User: How does this antibody Fv sit on its target, a winged helix-turn-helix domain-containing protein from Cohaesibacter?

Target: MSGTLGLYVSDEQLCDLLGVGKDKGRIAFQELEIQGFPRKDKLFANKRYFPAVKAFLDDRNGLSRESEPLLTQDGEENWDG

Starting design: VH: QVQLVQSGAEVKKPGSSVKVSCKASGGSINFLAISWVRQAPGQGLEWMGWILHAFGAANYAQKFQGRVIITADESSNTAYMELNSLKSEDTAVYYCAKINLIFSISSTISVTRLFDIWGQGTMVTVSS VL: DIVLTQTPLSLPVSLGDQASISCRSSQSLLKSDGNNSLHWYLQKPGQSPKLLIYKASNRASGVPDRFSGSGSGTDFTLKISRVEAEDLGVYFCSQTLHFPPITFGAGTKLELK

Predicted structure:
């Protein structure tokens, strides 16, 4: 499918995916870096690694993932997350 | 899990405003994509707009542009929908609903939006 | 705005019947990734809508396998293989590809004969 470069997104691409304005989105992404939002990677054209962006958003409970939560169906909760 | 609990029913006069609240639990309002959808008696569902507060994003249906304001308050973990200049046609049940963004990583990165969690609804009656 | 046309608007059935509901879109809902941004919701009497089928054919968590969705582009179908009493209510299709606004079909009321 896409190579490793295909998994990296520019801030403009990320704004389009999230449906947010480019000026406000760019500022928000930079501010969220303090909270662990994936930083831009100089080796990949100053783009952000999208799987890490998705994980950050999924952990915040605001944006769900494609996979089901069936990974926890064995009836035992793990506080490690 | 995420739950959305809305404020109680309201009766309003034409020309006034209403502000309906939607309190979230099990997630931060900052990162929940919250939409407002209304349903007039005996009618279908009508999307009004949405907010994703952490990213400064709010979009409104053209029909409501200028009359609706959707906001969120991080400290109370609550989203709000304010509808101004009410008319009898605005009599409806107003729902807040969480948008789920499903990302697909295949030949390209794409997103699909859908509503996965709904509040219980708030009846707003506008009568002269 | 994208118009979703549901047929029929009322569908009287007996328990155990097969039911079929159509949703037609004024524009294609097929994305370049092969997914359709068409979803089905059930609103039982006195309740909020609840997600039933997403991306045309995927059952939401907890939805029985008697529910199936199919179709692509502009024509979509929801089928219930054996209607049970808990299935009664109003079914809405919804599209999320072309917004603002997100739009809904007018609904199909599944009711007993």

Expert: Heavy-chain Phe31 and Phe55 rest on a hydrophobic target patch around Leu32. The third heavy-chain loop covers target Leu17 and Phe50, while heavy-chain Arg113 hydrogen-bonds to the backbone of target Leu17 and Leu18.

All structures and outcomes here come from comparing computed models, not from measurement. Numbering is sequential along each chain, and residues without a chain label are the target's.

User: What happens with heavy-chain L32Q, A33E and F55L plus light-chain F99N?

Expert: This mutant is predicted to weaken binding, so the starting design remains the current lead. Heavy-chain Phe55 lay against Leu18, Val20, Phe29, Leu32 and Leu57, a hollow that the smaller leucine only skims. The antibody shifts, and a new hydrogen bond from heavy-chain Gln32 to the Gly81 backbone apparently cannot compensate.

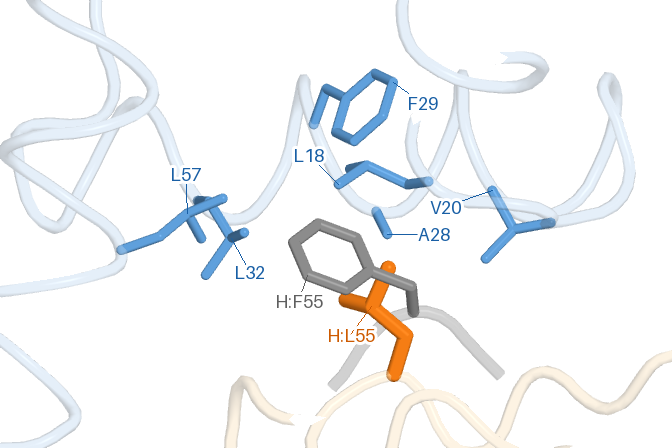
Heavy-chain F55L near Val20, Phe29 and Leu32, with the old side chain gray, the new one orange and target residues blue. Only one of the repeated predictions is pictured each time, with dashes for its possible hydrogen bonds; the text counts only contacts that most of the models share.

User: And heavy-chain A33W, F103Y, I109Y and S110Y?

Expert: Predicted affinity falls sharply, and no reliable bound arrangement emerges. Heavy-chain Phe103 and Ile109 both leaned on Phe50. Larger side chains bearing hydroxyls may crowd that nonpolar surface, though any of the mutations could be responsible.

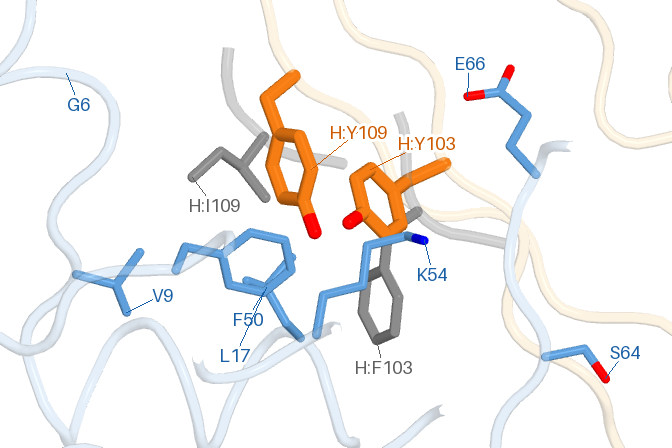
Heavy-chain I109Y and F103Y overlaid on the lead's pose, near Leu17, Phe50 and Lys54.

User: What about heavy-chain A33I, A54V, K98R and F103W?

Expert: These are predicted to strengthen binding, and the mutant becomes the current lead. Heavy-chain Trp103 keeps phenylalanine's contacts with Phe50 and Lys54, and its broader ring also reaches Leu17 and Leu18. Heavy-chain Val54 meets Leu32, and heavy-chain Arg98 hydrogen-bonds to the Asn61 backbone, where the old residues made only glancing contacts. These gains plausibly outweigh the contacts with Leu7, Gly19 and Leu57 lost as the antibody resettles.

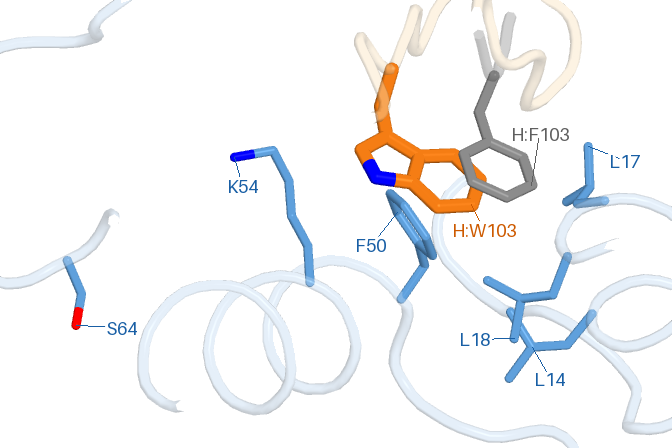
Heavy-chain F103W with Leu17, Leu18, Phe50 and Lys54.

User: How do heavy-chain F31Y, F55L and I102R fare?

Expert: They are predicted to diminish binding. Heavy-chain Tyr31 keeps Phe56 and Arg60 but loses Leu32 and a backbone hydrogen bond to Asn61. Heavy-chain Leu55 lets go of Leu18 and Leu32, while heavy-chain Arg102 finds no lasting partner. Thinner cover over Leu32 is a likely cost.

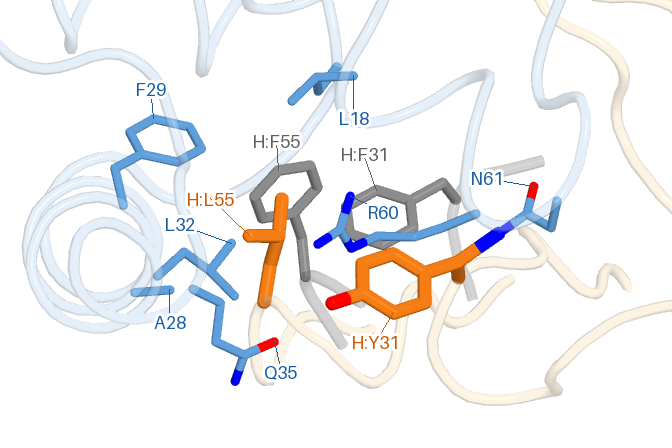
Heavy-chain F55L and F31Y near Leu18, Phe29, Leu32 and Arg60.

User: Suppose we make heavy-chain S28Y, F55R and R98K?

Expert: Predicted affinity drops steeply, leaving the antibody's placement uncertain. Arginine at heavy-chain 55 would bring a charge among Leu18, Val20 and Phe29, which is probably costly. The mutant also replaces the arginine that bonded to Asn61.

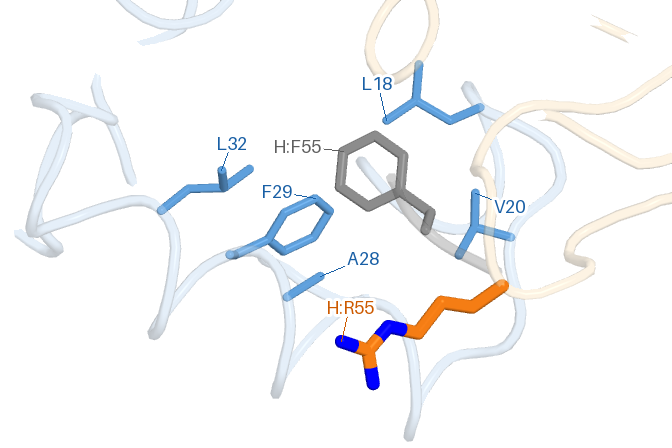
Heavy-chain F55R overlaid on the lead's pose, among Leu18, Val20, Phe29 and Leu32.

User: What do heavy-chain G56N and A57M do with light-chain R59N?

Expert: Binding is predicted to weaken. Heavy-chain Asn56 gains a backbone hydrogen bond to Lys24, heavy-chain Met57 touches Val20 as alanine did, and the light-chain site stays clear. However, the antibody moves, parting heavy-chain Phe55 from Leu32 and heavy-chain Phe31 from its Asn61 bond. Extra bulk here may displace those neighbors.

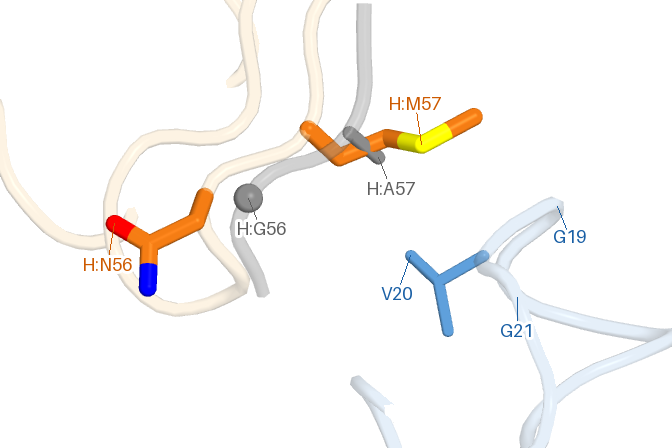
Heavy-chain A57M and G56N beside Gly19, Val20 and Gly21.

User: And heavy-chain L32M with light-chain P100V?

Expert: Predicted affinity rises, making this the current lead. The mutated residues' own contacts don't explain it: heavy-chain Met32 touches Asn61 less than leucine did, and light-chain 100 has no regular partner either way. The benefit may be indirect, since a shift lets light-chain Lys55 form a salt bridge, and light-chain Asn35 a hydrogen bond, with Glu76.

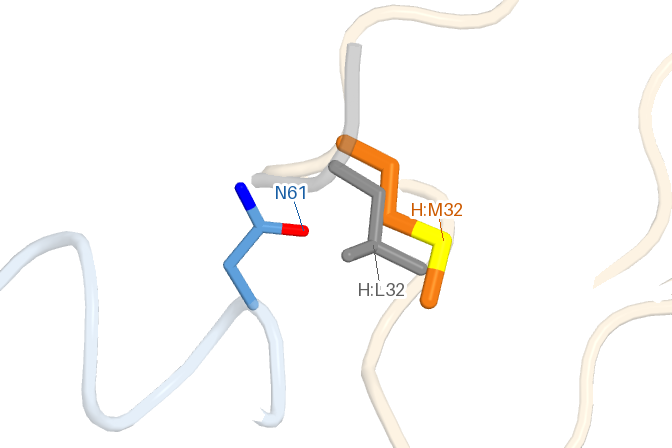
Heavy-chain L32M next to Asn61.

User: What comes of heavy-chain F31D and A57S?

Expert: The pair is predicted to weaken binding greatly. Heavy-chain Asp31 forms a salt bridge with Arg60 but abandons Leu32, Phe56 and Leu57, which the ring covered. Heavy-chain Ser57 adds a hydrogen bond to the Gly19 backbone, while bonds to the Arg60 backbone and Glu76 vanish elsewhere. The new polar contacts seem a poor trade for hydrophobic burial.

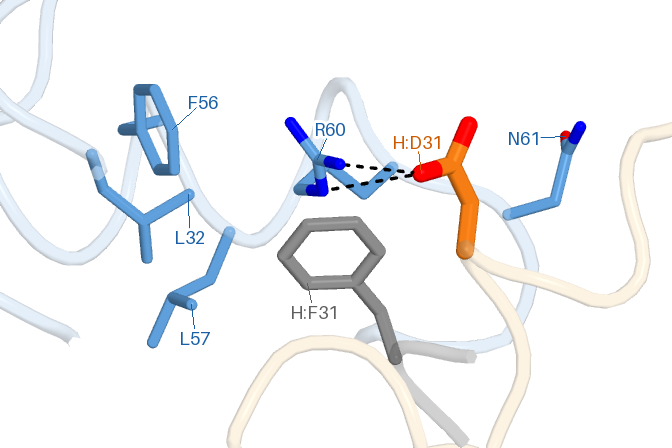
Heavy-chain F31D with Leu32, Phe56, Leu57 and Arg60.

User: How about heavy-chain F31H, A57L, S107Y and I109T?

Expert: Predicted affinity falls a long way, with no dependable model of the complex. Histidine and threonine are more polar than the residues they replace, so they may suit the patches at Phe56 and Phe50 poorly.

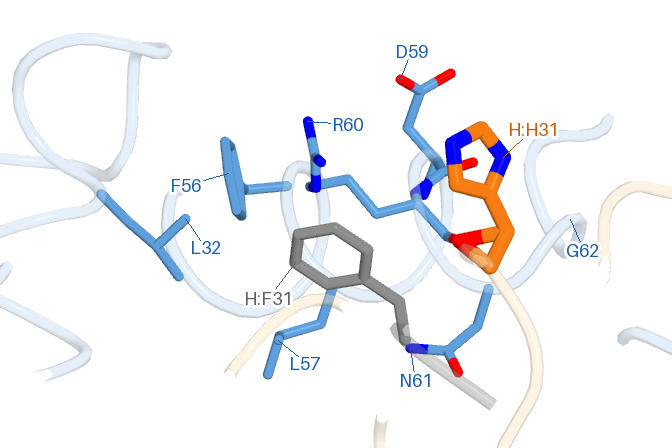
Heavy-chain F31H near Leu32, Phe56 and Arg60.

User: What about heavy-chain N100R and S107D with light-chain Y54R?

Expert: This combination is predicted to boost binding and becomes the current lead. Heavy-chain Arg100 lies along Leu63, which asparagine only brushed, and forms a salt bridge with Glu68. Light-chain Arg54, in the framework, pairs with Asp74 where tyrosine had no stable contact. Heavy-chain Asp107 stays clear, and light-chain Asn35 loses its Glu76 bond. Long, positive side chains appear to suit the target's acidic tail.

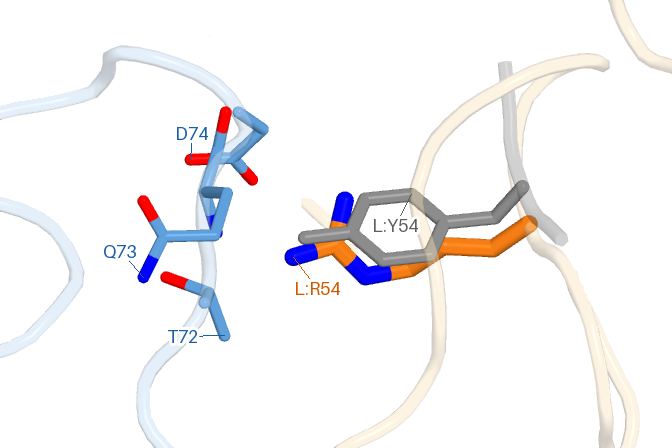
Light-chain Y54R beside Thr72, Gln73 and Asp74.

User: And heavy-chain M32H with R113S?

Expert: Binding is predicted to weaken markedly, and the docking becomes unreliable. Heavy-chain Met32 only grazed Asn61, whereas heavy-chain Arg113 bonded to the Leu17 backbone. Serine is probably too short to do that, although the histidine may also contribute.

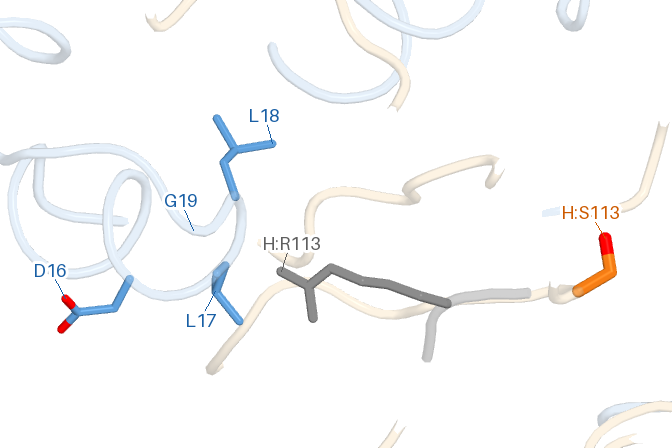
Heavy-chain R113S overlaid on the lead's pose, near Leu17 and Leu18.

User: What follows from heavy-chain F31L, F55N and S110Y?

Expert: Predicted affinity plunges, and no trustworthy arrangement remains. Both rings flanking Leu32 are gone, and a small, polar asparagine seems ill suited to the hollow around Phe29.

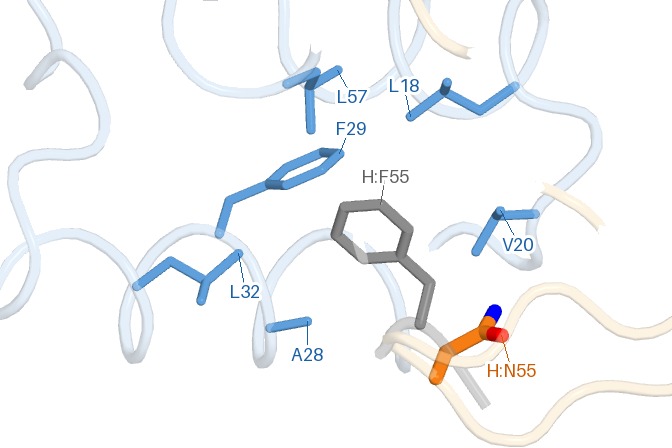
Heavy-chain F55N overlaid on the lead's pose, near Leu18, Phe29 and Leu32.

User: How do heavy-chain F31E, F55I, G56F and L101N compare?

Expert: They are predicted to diminish binding severely. Heavy-chain Glu31 leaves Leu32, Phe56 and Arg60, and heavy-chain Ile55 retains only Val20 and Ala28. The antibody repositions, and heavy-chain Asn101 gains a backbone hydrogen bond to Thr72. That and new contacts at Gly19 and Val20 apparently cannot replace the lost packing.

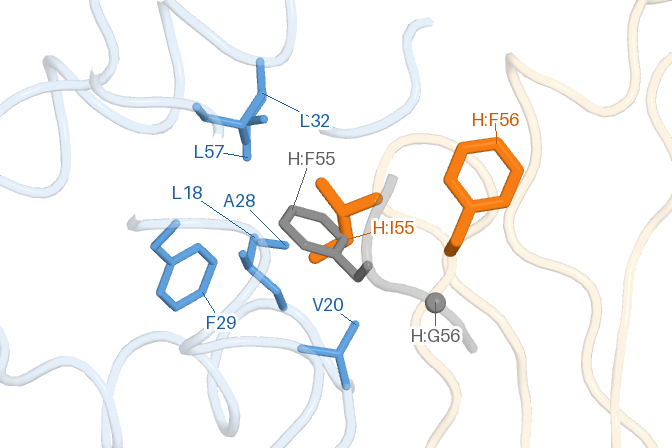
Heavy-chain F55I and G56F near Val20, Ala28 and Phe29.

User: What about heavy-chain F31R and I109R with light-chain R54Y?

Expert: Predicted affinity is far lower, and the binding mode is unresolved. The heavy-chain arginines would put charges against the hydrophobic patches at Phe56 and Phe50, while tyrosine cannot form the Asp74 salt bridge. Each could hurt.

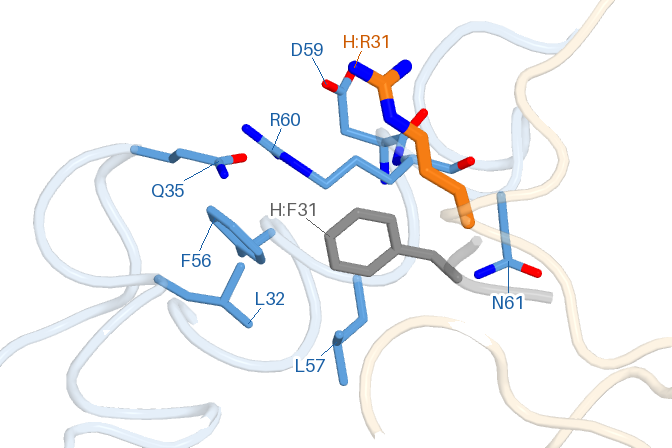
Heavy-chain F31R overlaid on the lead's pose, near Leu32, Phe56 and Arg60.

User: And heavy-chain M32N, L101I and I109F with light-chain K55R?

Expert: This mutant is predicted to weaken binding substantially, without settling into a credible complex. Heavy-chain Ile109 fitted against Leu17 and Phe50, where a ring may be the wrong shape. Light-chain 55, Glu76's partner, keeps its charge. The earlier contacts leave the cause open.

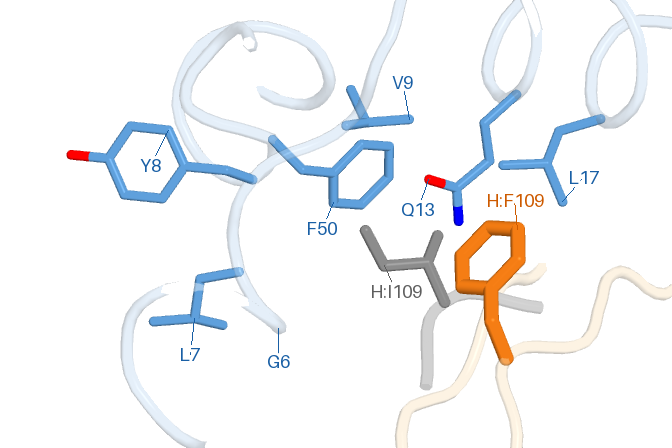
Heavy-chain I109F overlaid on the lead's pose, near Leu7, Leu17 and Phe50.

User: What happens with heavy-chain F31V, V54L and S110D plus light-chain R54K?

Expert: Predicted affinity falls heavily. Heavy-chain Val31 keeps Arg60 but no longer reaches Leu32 or Phe56, while heavy-chain Leu54 preserves valine's contact with Leu32. Light-chain Lys54 rests against Trp79 instead of pairing with Asp74. Hydrophobicity or charge alone seems insufficient without the matching shape.

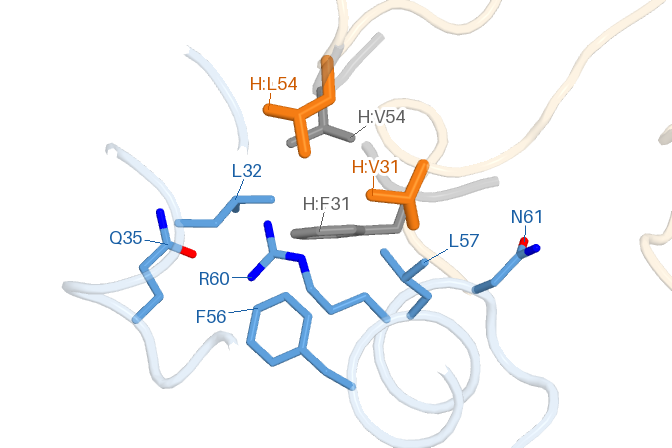
Heavy-chain F31V and V54L near Leu32, Phe56 and Arg60.

User: And heavy-chain R98K and W103F with light-chain R54Y?

Expert: These reversions are predicted to diminish binding greatly. Heavy-chain Phe103 loses Leu17 and Leu18, and heavy-chain Lys98 bonds to the backbone of Asp80 rather than Asn61. Light-chain Tyr54 trades the Asp74 salt bridge for contacts with Leu70 and Leu71. The result supports the replaced residues as a group without ranking them.

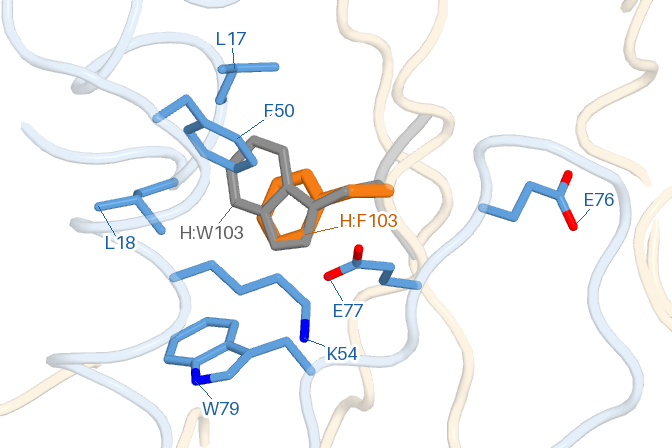
Heavy-chain W103F with Leu17, Leu18, Phe50 and Trp79.

User: Which design comes out best?

Expert: The current lead does, carrying heavy-chain L32M, A33I, A54V, K98R, N100R, F103W and S107D, and light-chain Y54R and P100V. It is predicted to bind far more strongly than the starting design, with a confidently modelled interface.

Final design: VH: QVQLVQSGAEVKKPGSSVKVSCKASGGSINFMIISWVRQAPGQGLEWMGWILHVFGAANYAQKFQGRVIITADESSNTAYMELNSLKSEDTAVYYCARIRLIWSISDTISVTRLFDIWGQGTMVTVSS VL: DIVLTQTPLSLPVSLGDQASISCRSSQSLLKSDGNNSLHWYLQKPGQSPKLLIRKASNRASGVPDRFSGSGSGTDFTLKISRVEAEDLGVYFCSQTLHFVPITFGAGTKLELK

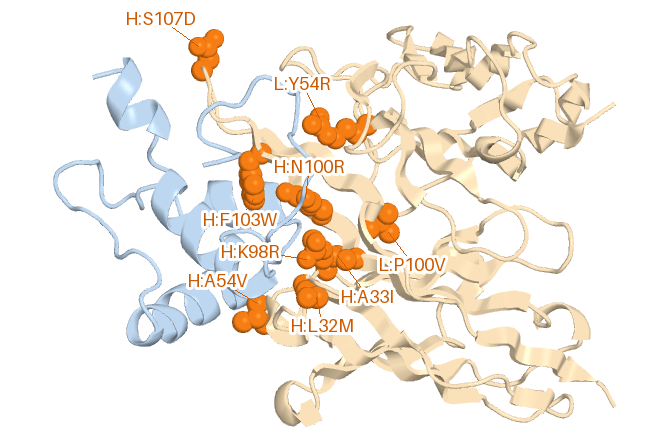
The whole final complex, with the target pale blue, the binder pale orange and side chains that differ from the start as orange spheres.

User: So what does this target want from a binder?

Expert: The predictions favor covering its hydrophobic patches and pairing with its acidic tail, though mutations always came in groups, so individual roles are inferred.

Around target Leu32, Phe29 and Phe56, they favor phenylalanines at heavy-chain 31 and 55, with valine at heavy-chain 54. Over target Leu17 and Phe50, they favor tryptophan at heavy-chain 103 and isoleucine at heavy-chain 109. Heavy-chain Arg98 and Arg113 reach the target backbone, while heavy-chain Arg100, light-chain Arg54 and light-chain Lys55 pair with target Glu68, Asp74 and Glu76, respectively.

The predictions argue against replacing either phenylalanine, even with tyrosine or leucine, and against polar, charged or aromatic residues at heavy-chain 109. They also discourage bulk at heavy-chain 56 and 57, swapping the contact arginines for lysine, and giving up hydrophobic packing for an extra polar bond.